Biochemist: The target is the flagellar protein FliL from Campylobacterales, with this sequence: MRKVLLSLFFLISLSQAEIYKVDHFESDIFSKKGNALKKVELSLIFEGENLSRNDYKLLDALNIIISSFYLEDLFTSKGKERFKKLLKQFLLKKYMLDIDAIYLLKFDIKPALNCDKLETLLQKIQSMQSEPAQNNAPEEKKAFEMLE

The starting minibinder is: SEVIDDAKQLIFDMKQALKELKEMLEKYQRKYEKVEEALENADGDLREKLEEMRSLVSQAIETLQEMIGALKDDIDINEWYLSFLIEAENN

Here is the predicted structure of the unmutated complex.
């Protein structure tokens, strides 16, 4: 009895479960309502075996499977479960990587706000308004002060 | 939940940014009007500089309008997603 239990424990030890976190995974996904690509950020935990040595396969599967969804499909619990199911099926079928569970920790729809062009324009405007004082140009200084 | 709170915070931050962009747009629309007034009485080198200022101010206005439109869209889709998060928690 005790030797059989030790043998079973040894076999179970060879099949160790692992937790692997993919943090800040970014992708572009098509929004039907917005009729445009939206940037999303996901954080996931995978449970299974040999995950860290196969991490690039996890990322490949993420890139492939997320592209098969519309953004709005992922709003619902059903859509999120379908995403996780397809991800597990792909990893098993393509890479023979058996995933025990996937936990979606974070799903954010990122704003696309970019201030670079505006900042450049505002700096040019500010610089141009201060030039008359620096160049001792009183008539220009008077005119540009009226713009304030 | 933490997920709902994070989504609400993101929407709040975007709405604050939208308010700031709208205030800037009004400021530069007013500056454009003043540049136009100054151009009525300007000639020579001063006129050339005021025309350059008008061009820069016009470009800033256009850029602000584009940013405001894009940010409104981002707010709308995030508010729609938030409604699903709240519904899922209540069920």

All structures and effects on binding here are computed estimates, untested by experiment.

Is the binder's F84→R variant predicted to be a weaker or stronger partner for the target?

Structural biologist: Weaker, it appears. F84, late in helix 2, rests against target F75 and T76, whereas arginine only grazes F75. A flexible, charged side chain probably replaces that aromatic packing poorly. The starting design remains our template, the best so far, on which each change is made.

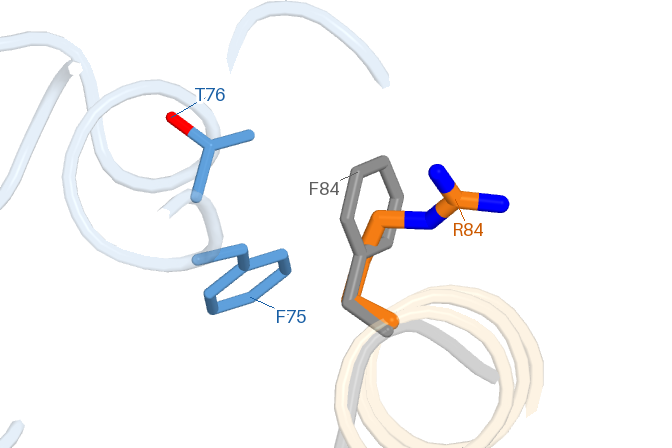
F84→R near target F75 and T76, with the old side chain gray, the new one orange and target residues blue. Throughout, dashed lines are the polar contacts of just the one model drawn; a bond that most other predictions lack is treated as absent in the text.

Biochemist: In the model, does A60→E tighten or loosen the complex?

Structural biologist: It loosens it greatly. A60, midway along helix 2, sits against target L121. The glutamate instead meets target N35, in a different binding pose. I infer that the original spot cannot accommodate a larger, charged residue.

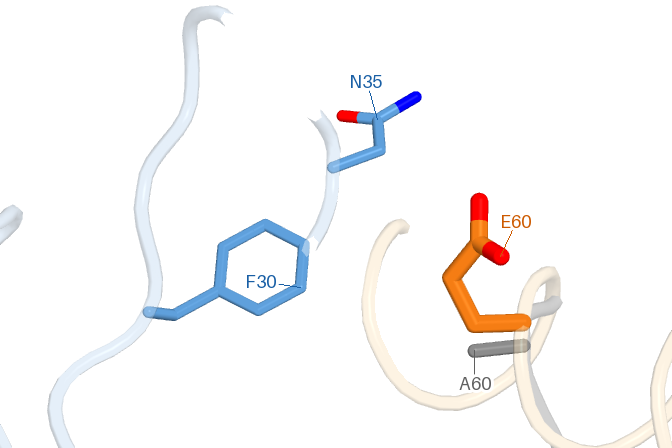
A60→E with target F30 and N35, the old binder overlaid on the new pose.

Biochemist: Taken together, are K34→R, E52→K and T63→V neutral for predicted binding?

Structural biologist: Yes, neutral. In helix 1, arginine keeps lysine's contact with target L147 and its hydrogen bond to the target's E148 backbone. Position 52 touches target M128 with either charge. Valine, shaped much like threonine, retains target K117 and L118 and adds L121. The template stays.

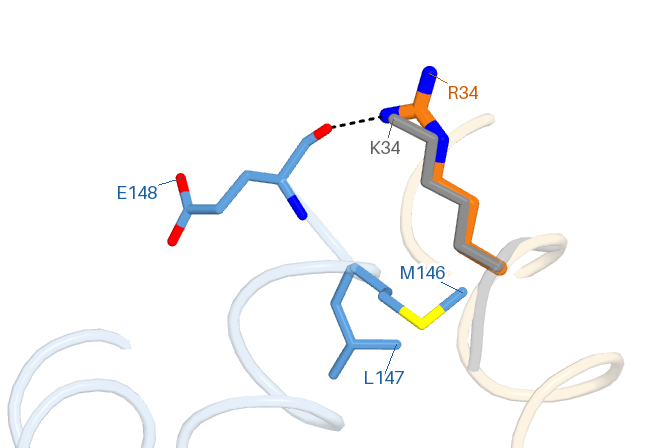
K34→R beside target M146, L147 and E148.

Biochemist: Does E52→N make a weaker or stronger predicted partner?

Structural biologist: Apparently neither. Asparagine lies against target M128 just as glutamate does. This helix 2 position has now accepted negative, positive and neutral side chains, so charge seems unimportant here.

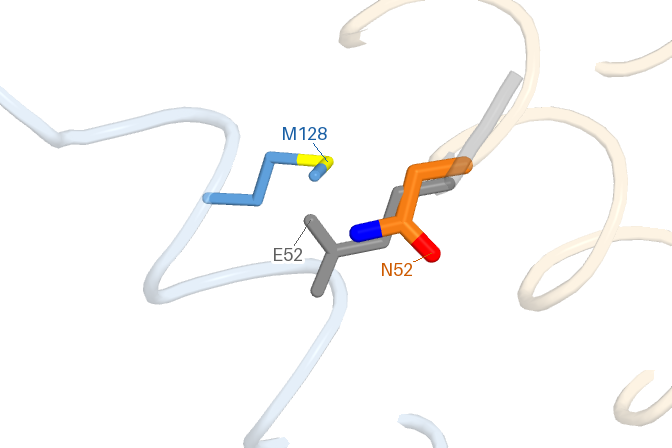
E52→N beside target M128.

Biochemist: Do K31→M, A60→V and N78→S tighten or loosen the modelled complex?

Structural biologist: They loosen it severely, leaving no reliable pose. In the template, K31 hydrogen-bonds to target Q129, A60 meets target L121, and N78 hydrogen-bonds to the target's I109 backbone. Crowding at 60 would fit the glutamate result, but the three changes cannot be separated.

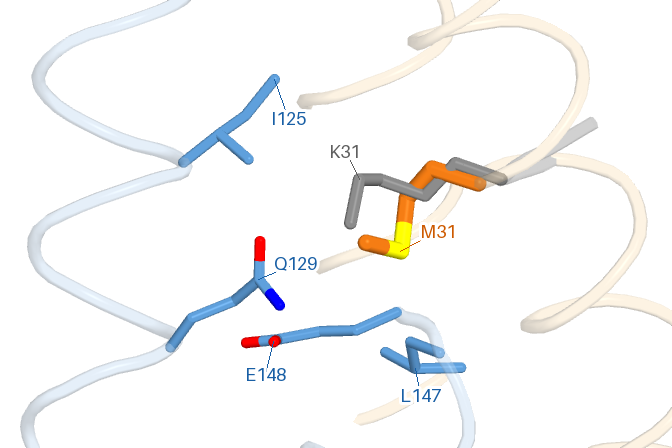
K31→M overlaid on the template's pose, with target I125, Q129, L147 and E148.

Biochemist: Is the combination of K31→M, A38→L and E66→Q neutral in the predictions?

Structural biologist: No, it's beneficial, and becomes the template. A38, in helix 1, hardly reaches target L147, while leucine nestles against A143, M146 and L147. M31 gives up the hydrogen bond to target Q129 for glancing contacts, and Q66 brushes target N114, where glutamate had no steady partner. Leucine filling a hydrophobic patch is a plausible explanation, though no change is isolated.

The pose also shifts. Binder D6 gains a salt bridge to target R82, binder L10 meets target F30 and S68, and the end of helix 2 now faces target I64, F90 and K94.

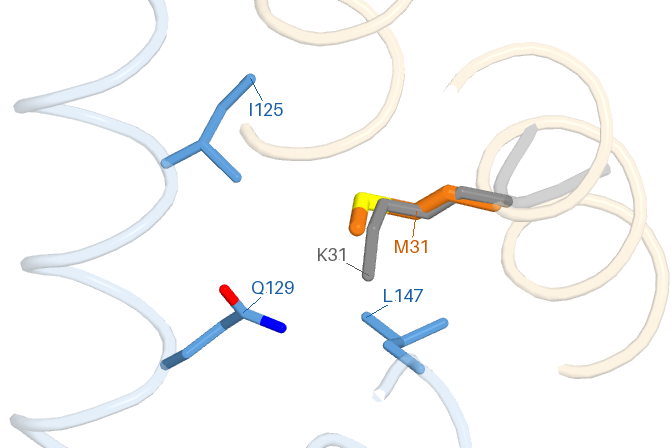
K31→M with target I125, Q129 and L147, the old binder overlaid on the new pose.

Biochemist: Is the L46→M variant expected to be a weaker or stronger partner?

Structural biologist: Apparently neither. Early in helix 2, both side chains lie against target E139, E140 and A143. Methionine is similarly sized, nonpolar and flexible, which probably lets it fill the same space. We keep leucine.

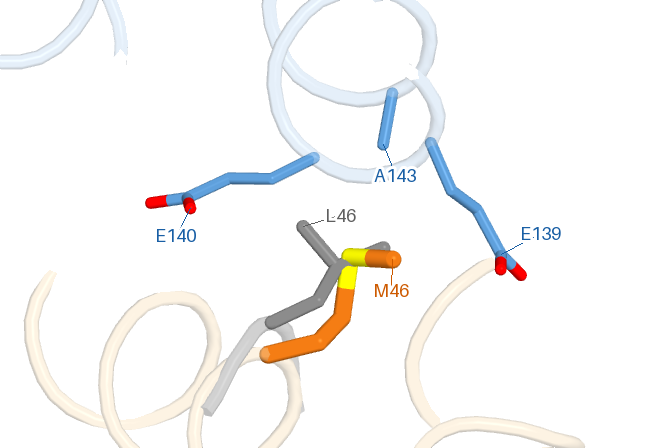
L46→M beside target E139, E140 and A143.

Biochemist: Does M31→R tighten or loosen the computed complex?

Structural biologist: Neither; it is about unchanged, and M31 stays. Methionine only skims target I125, Q129 and L147, while arginine restores a hydrogen bond to Q129. Binder K49 also switches its salt bridge from target E140 to E131. Methionine itself therefore seems unlikely to explain the earlier gain.

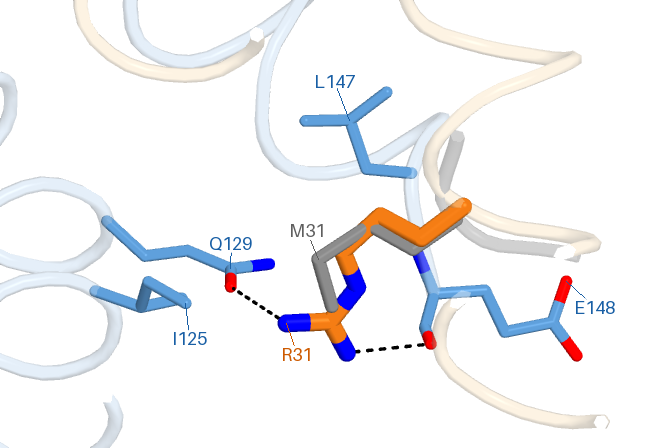
M31→R beside target I125, Q129, L147 and E148.

Biochemist: Is N78→D neutral as far as predicted binding goes?

Structural biologist: No, it's highly detrimental, and no dependable pose emerges. In this template, N78 of helix 2 hydrogen-bonds to the backbone of target S67. Aspartate has nearly the same shape, but cannot donate a hydrogen bond and brings a negative charge. Either difference could be responsible.

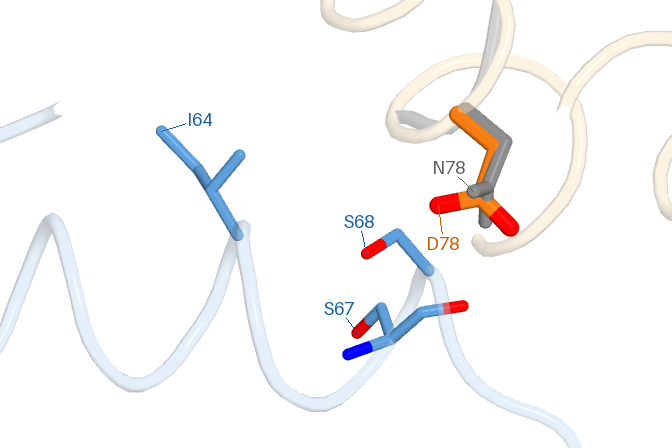
N78→D overlaid on the template's pose, with target I64, S67 and S68.

Biochemist: Does M67→H give a weaker or stronger partner in the model?

Structural biologist: Much weaker, it appears, with no trustworthy placement. M67, in helix 2, fits against target N114, C115 and L118. Histidine's rigid, polar ring presumably cannot follow that surface as a pliable, nonpolar chain can.

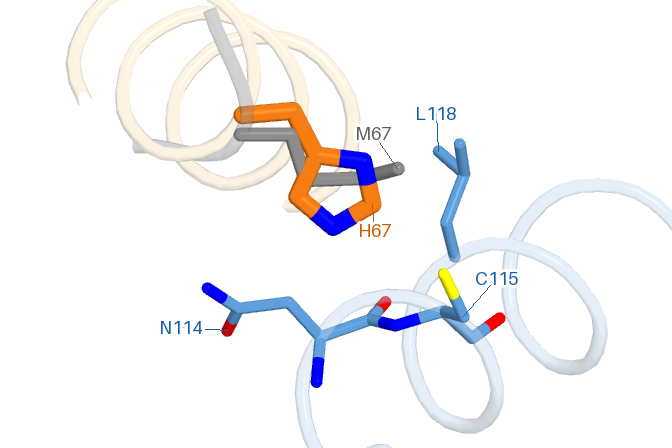
M67→H overlaid on the template's pose, with target N114, C115 and L118.

Biochemist: Do L56→V, L71→V and F84→L tighten or loosen the predicted complex?

Structural biologist: They loosen it sharply, and the binder docks differently. Position 56 leaves target K124 and I125 and just grazes L113. Position 71 moves from target L37 to S67 and S68, and 84 loses target F90, K93 and K94. Each change shrinks a hydrophobic side chain on helix 2, so lost packing is a likely shared cause.

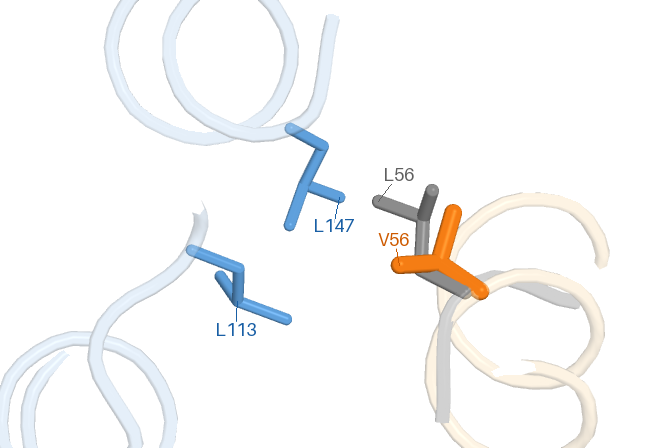
L56→V with target L113 and L147, the old binder overlaid on the new pose.

Biochemist: Are K49→N, L56→M and V57→Y together computed to be neutral?

Structural biologist: No, they're very detrimental, and the binder finds no convincing pose. K49 had a salt bridge to target E140, which asparagine cannot form, while L56 and V57 both met target I125. Tyrosine may be too bulky there, but any of the three could contribute.

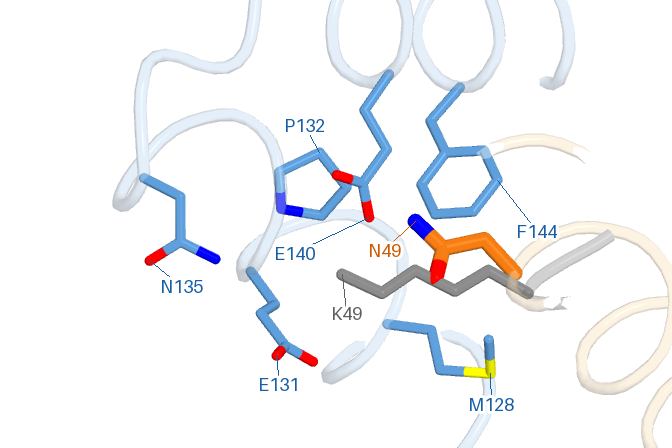
K49→N overlaid on the template's pose, with target residues including M128, E131 and E140.

Biochemist: Is the variant with D6→K, E20→R and W80→Y a weaker or stronger predicted partner?

Structural biologist: Apparently neither. K6 replaces the salt bridge to target R82 with a nearby like charge, while R20 preserves the hydrogen bond to target N35. Tyrosine keeps tryptophan's contacts with target I64 and F90 and hydrogen-bonds to K94 instead of just leaning on it. Either the bridge matters little or the other changes offset its loss. The template stands.

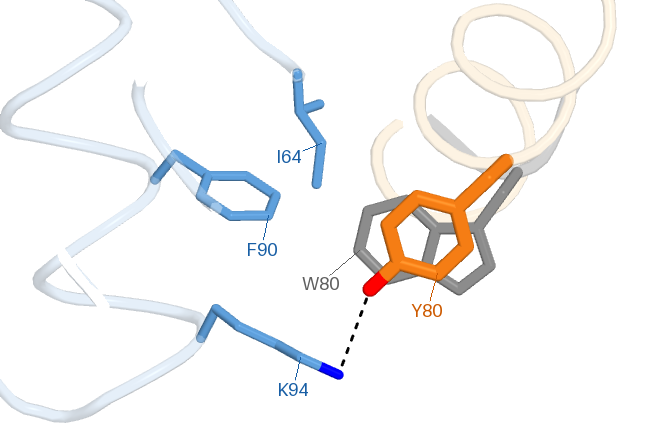
W80→Y beside target I64, F90 and K94.

Biochemist: In the model, do D13→F, K34→V and A88→W tighten or loosen the complex?

Structural biologist: They loosen it drastically, with no credible pose left. D13, in helix 1, touched target F30 and hydrogen-bonded to Y70, a bond phenylalanine's side chain cannot make. K34 lay against target L147, and A88 barely reached target K93. The lost bond, a shorter reach at 34 or added bulk could each matter.

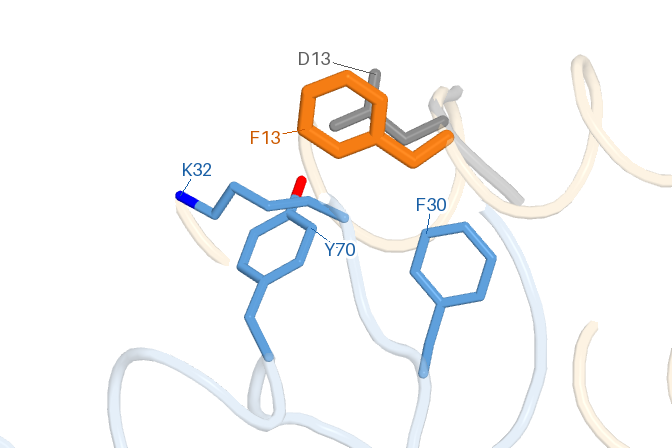
D13→F overlaid on the template's pose, with target F30, K32 and Y70.

Biochemist: Is L46→F a neutral change for modelled binding?

Structural biologist: No, it's strongly detrimental. Leucine's contacts with target E139, E140 and A143 vanish, and phenylalanine finds no steady replacement. The pose shifts, parting binder K34 from target L147 and binder L10 from its backbone bond to target Y70. Since methionine is tolerated, the broad, stiff ring is probably the problem.

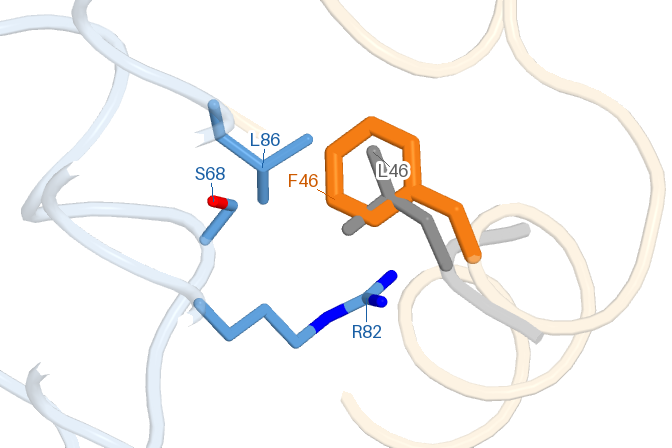
L46→F with target S68, R82 and L86, the old binder overlaid on the new pose.

Biochemist: Do M53→I, L56→F and L64→V make a weaker or stronger predicted partner?

Structural biologist: Far weaker, it appears. Position 53 trades target I125, M128 and L147 for F144, and 56 trades target K124 and I125 for L118 and L147. V64 loses leucine's contact with target L118, and binder Y28 leaves target I125. All three remain hydrophobic, suggesting that this stretch of helix 2 needs matching shapes too.

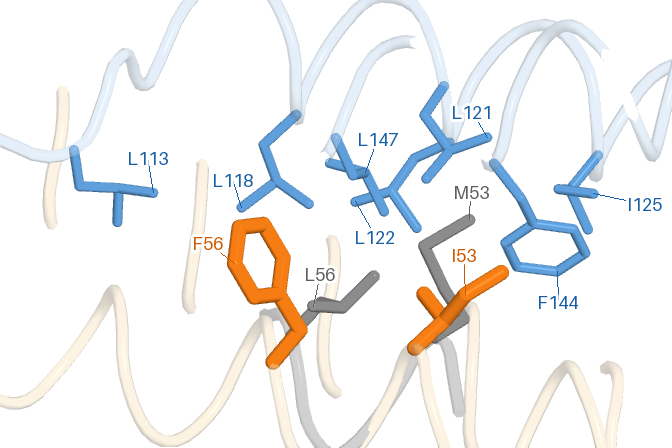
L56→F and M53→I with target residues including L118, I125, F144 and L147, the old binder overlaid on the new pose.

Biochemist: Do E20→R, Y28→I and F84→L tighten or loosen the computed complex?

Structural biologist: They loosen it so much that no pose is reliable. E20 hydrogen-bonded to target N35, Y28 covered target L122 and I125, and F84 met target F90, K93 and K94. Arginine at 20 was tolerated in another combination, so I suspect the loss of one or both aromatic rings.

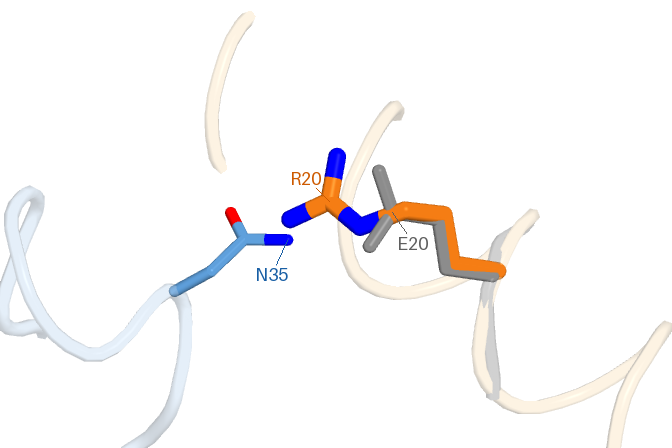
E20→R overlaid on the template's pose, with target N35.

Biochemist: Is D74→Q neutral for predicted binding?

Structural biologist: No, it's beneficial, and this becomes the template. Aspartate, in helix 2, touches only target L37. Glutamine keeps that contact and reaches target D28, hydrogen-bonding to its backbone. A longer, uncharged side chain that can donate a hydrogen bond plausibly suits this acidic neighbor. Binder Q66 also gains a hydrogen bond to target N114, and binder K49 swaps target E140 for E131.

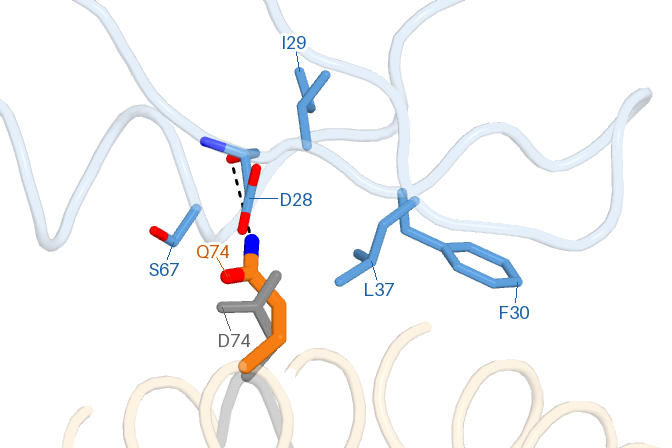
D74→Q beside target D28, I29, F30, L37 and S67.

Biochemist: Is the L50→N variant a weaker or stronger partner in the predictions?

Structural biologist: Apparently neither, so leucine stays. Asparagine loses the contact with target F144, and binder L38 and M53 both lose target L147. The contacts don't explain why that costs so little.

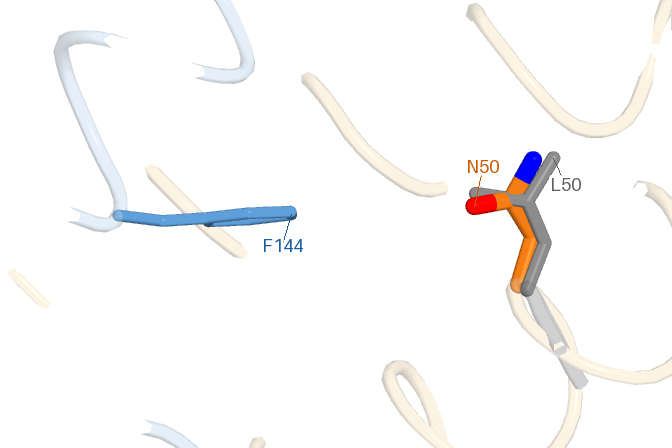
L50→N beside target F144.

Biochemist: Which design comes out best overall?

Structural biologist: The one carrying K31→M, A38→L, E66→Q and D74→Q. It is predicted to bind far better than the start, with a confidently modelled interface: SEVIDDAKQLIFDMKQALKELKEMLEKYQRMYEKVEELLENADGDLREKLEEMRSLVSQAIETLQQMIGALKDQIDINEWYLSFLIEAENN

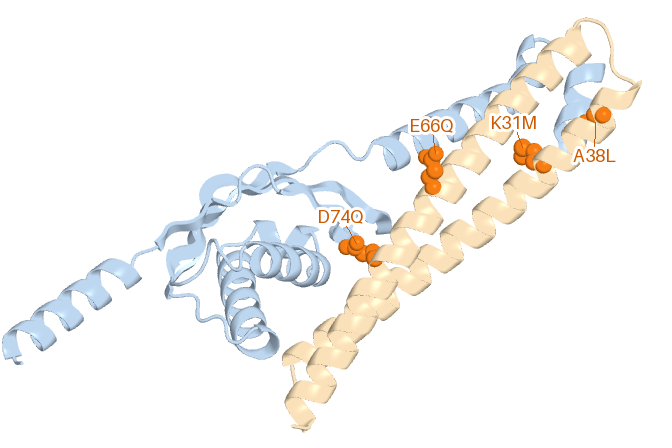
The final complex, with the target pale blue, the binder pale orange and side chains that differ from the start as orange spheres.

Biochemist: What does this target want from a binder?

Structural biologist: The predictions favor well-fitted nonpolar side chains along target L118, L121, I125 and M128: binder M53, L56, V57, L64 and M67, with a small alanine at 60. Y28 covers target L122 and I125, L38 meets target A143, M146 and L147, and position 46 takes leucine or methionine. Aromatic residues at 80, 81 and 84 gather around target F90. Many of these preferences rest on combined changes or contacts alone.

Among polar residues, they favor glutamine at 74 and asparagine at 78, which bond to the target backbone at D28 and S67. Binder positions 31, 50 and 52 look tolerant. The predictions argue against glutamate at 60, phenylalanine at 46, histidine at 67, aspartate at 78, and shrinking or reshaping several hydrophobic contact residues at once.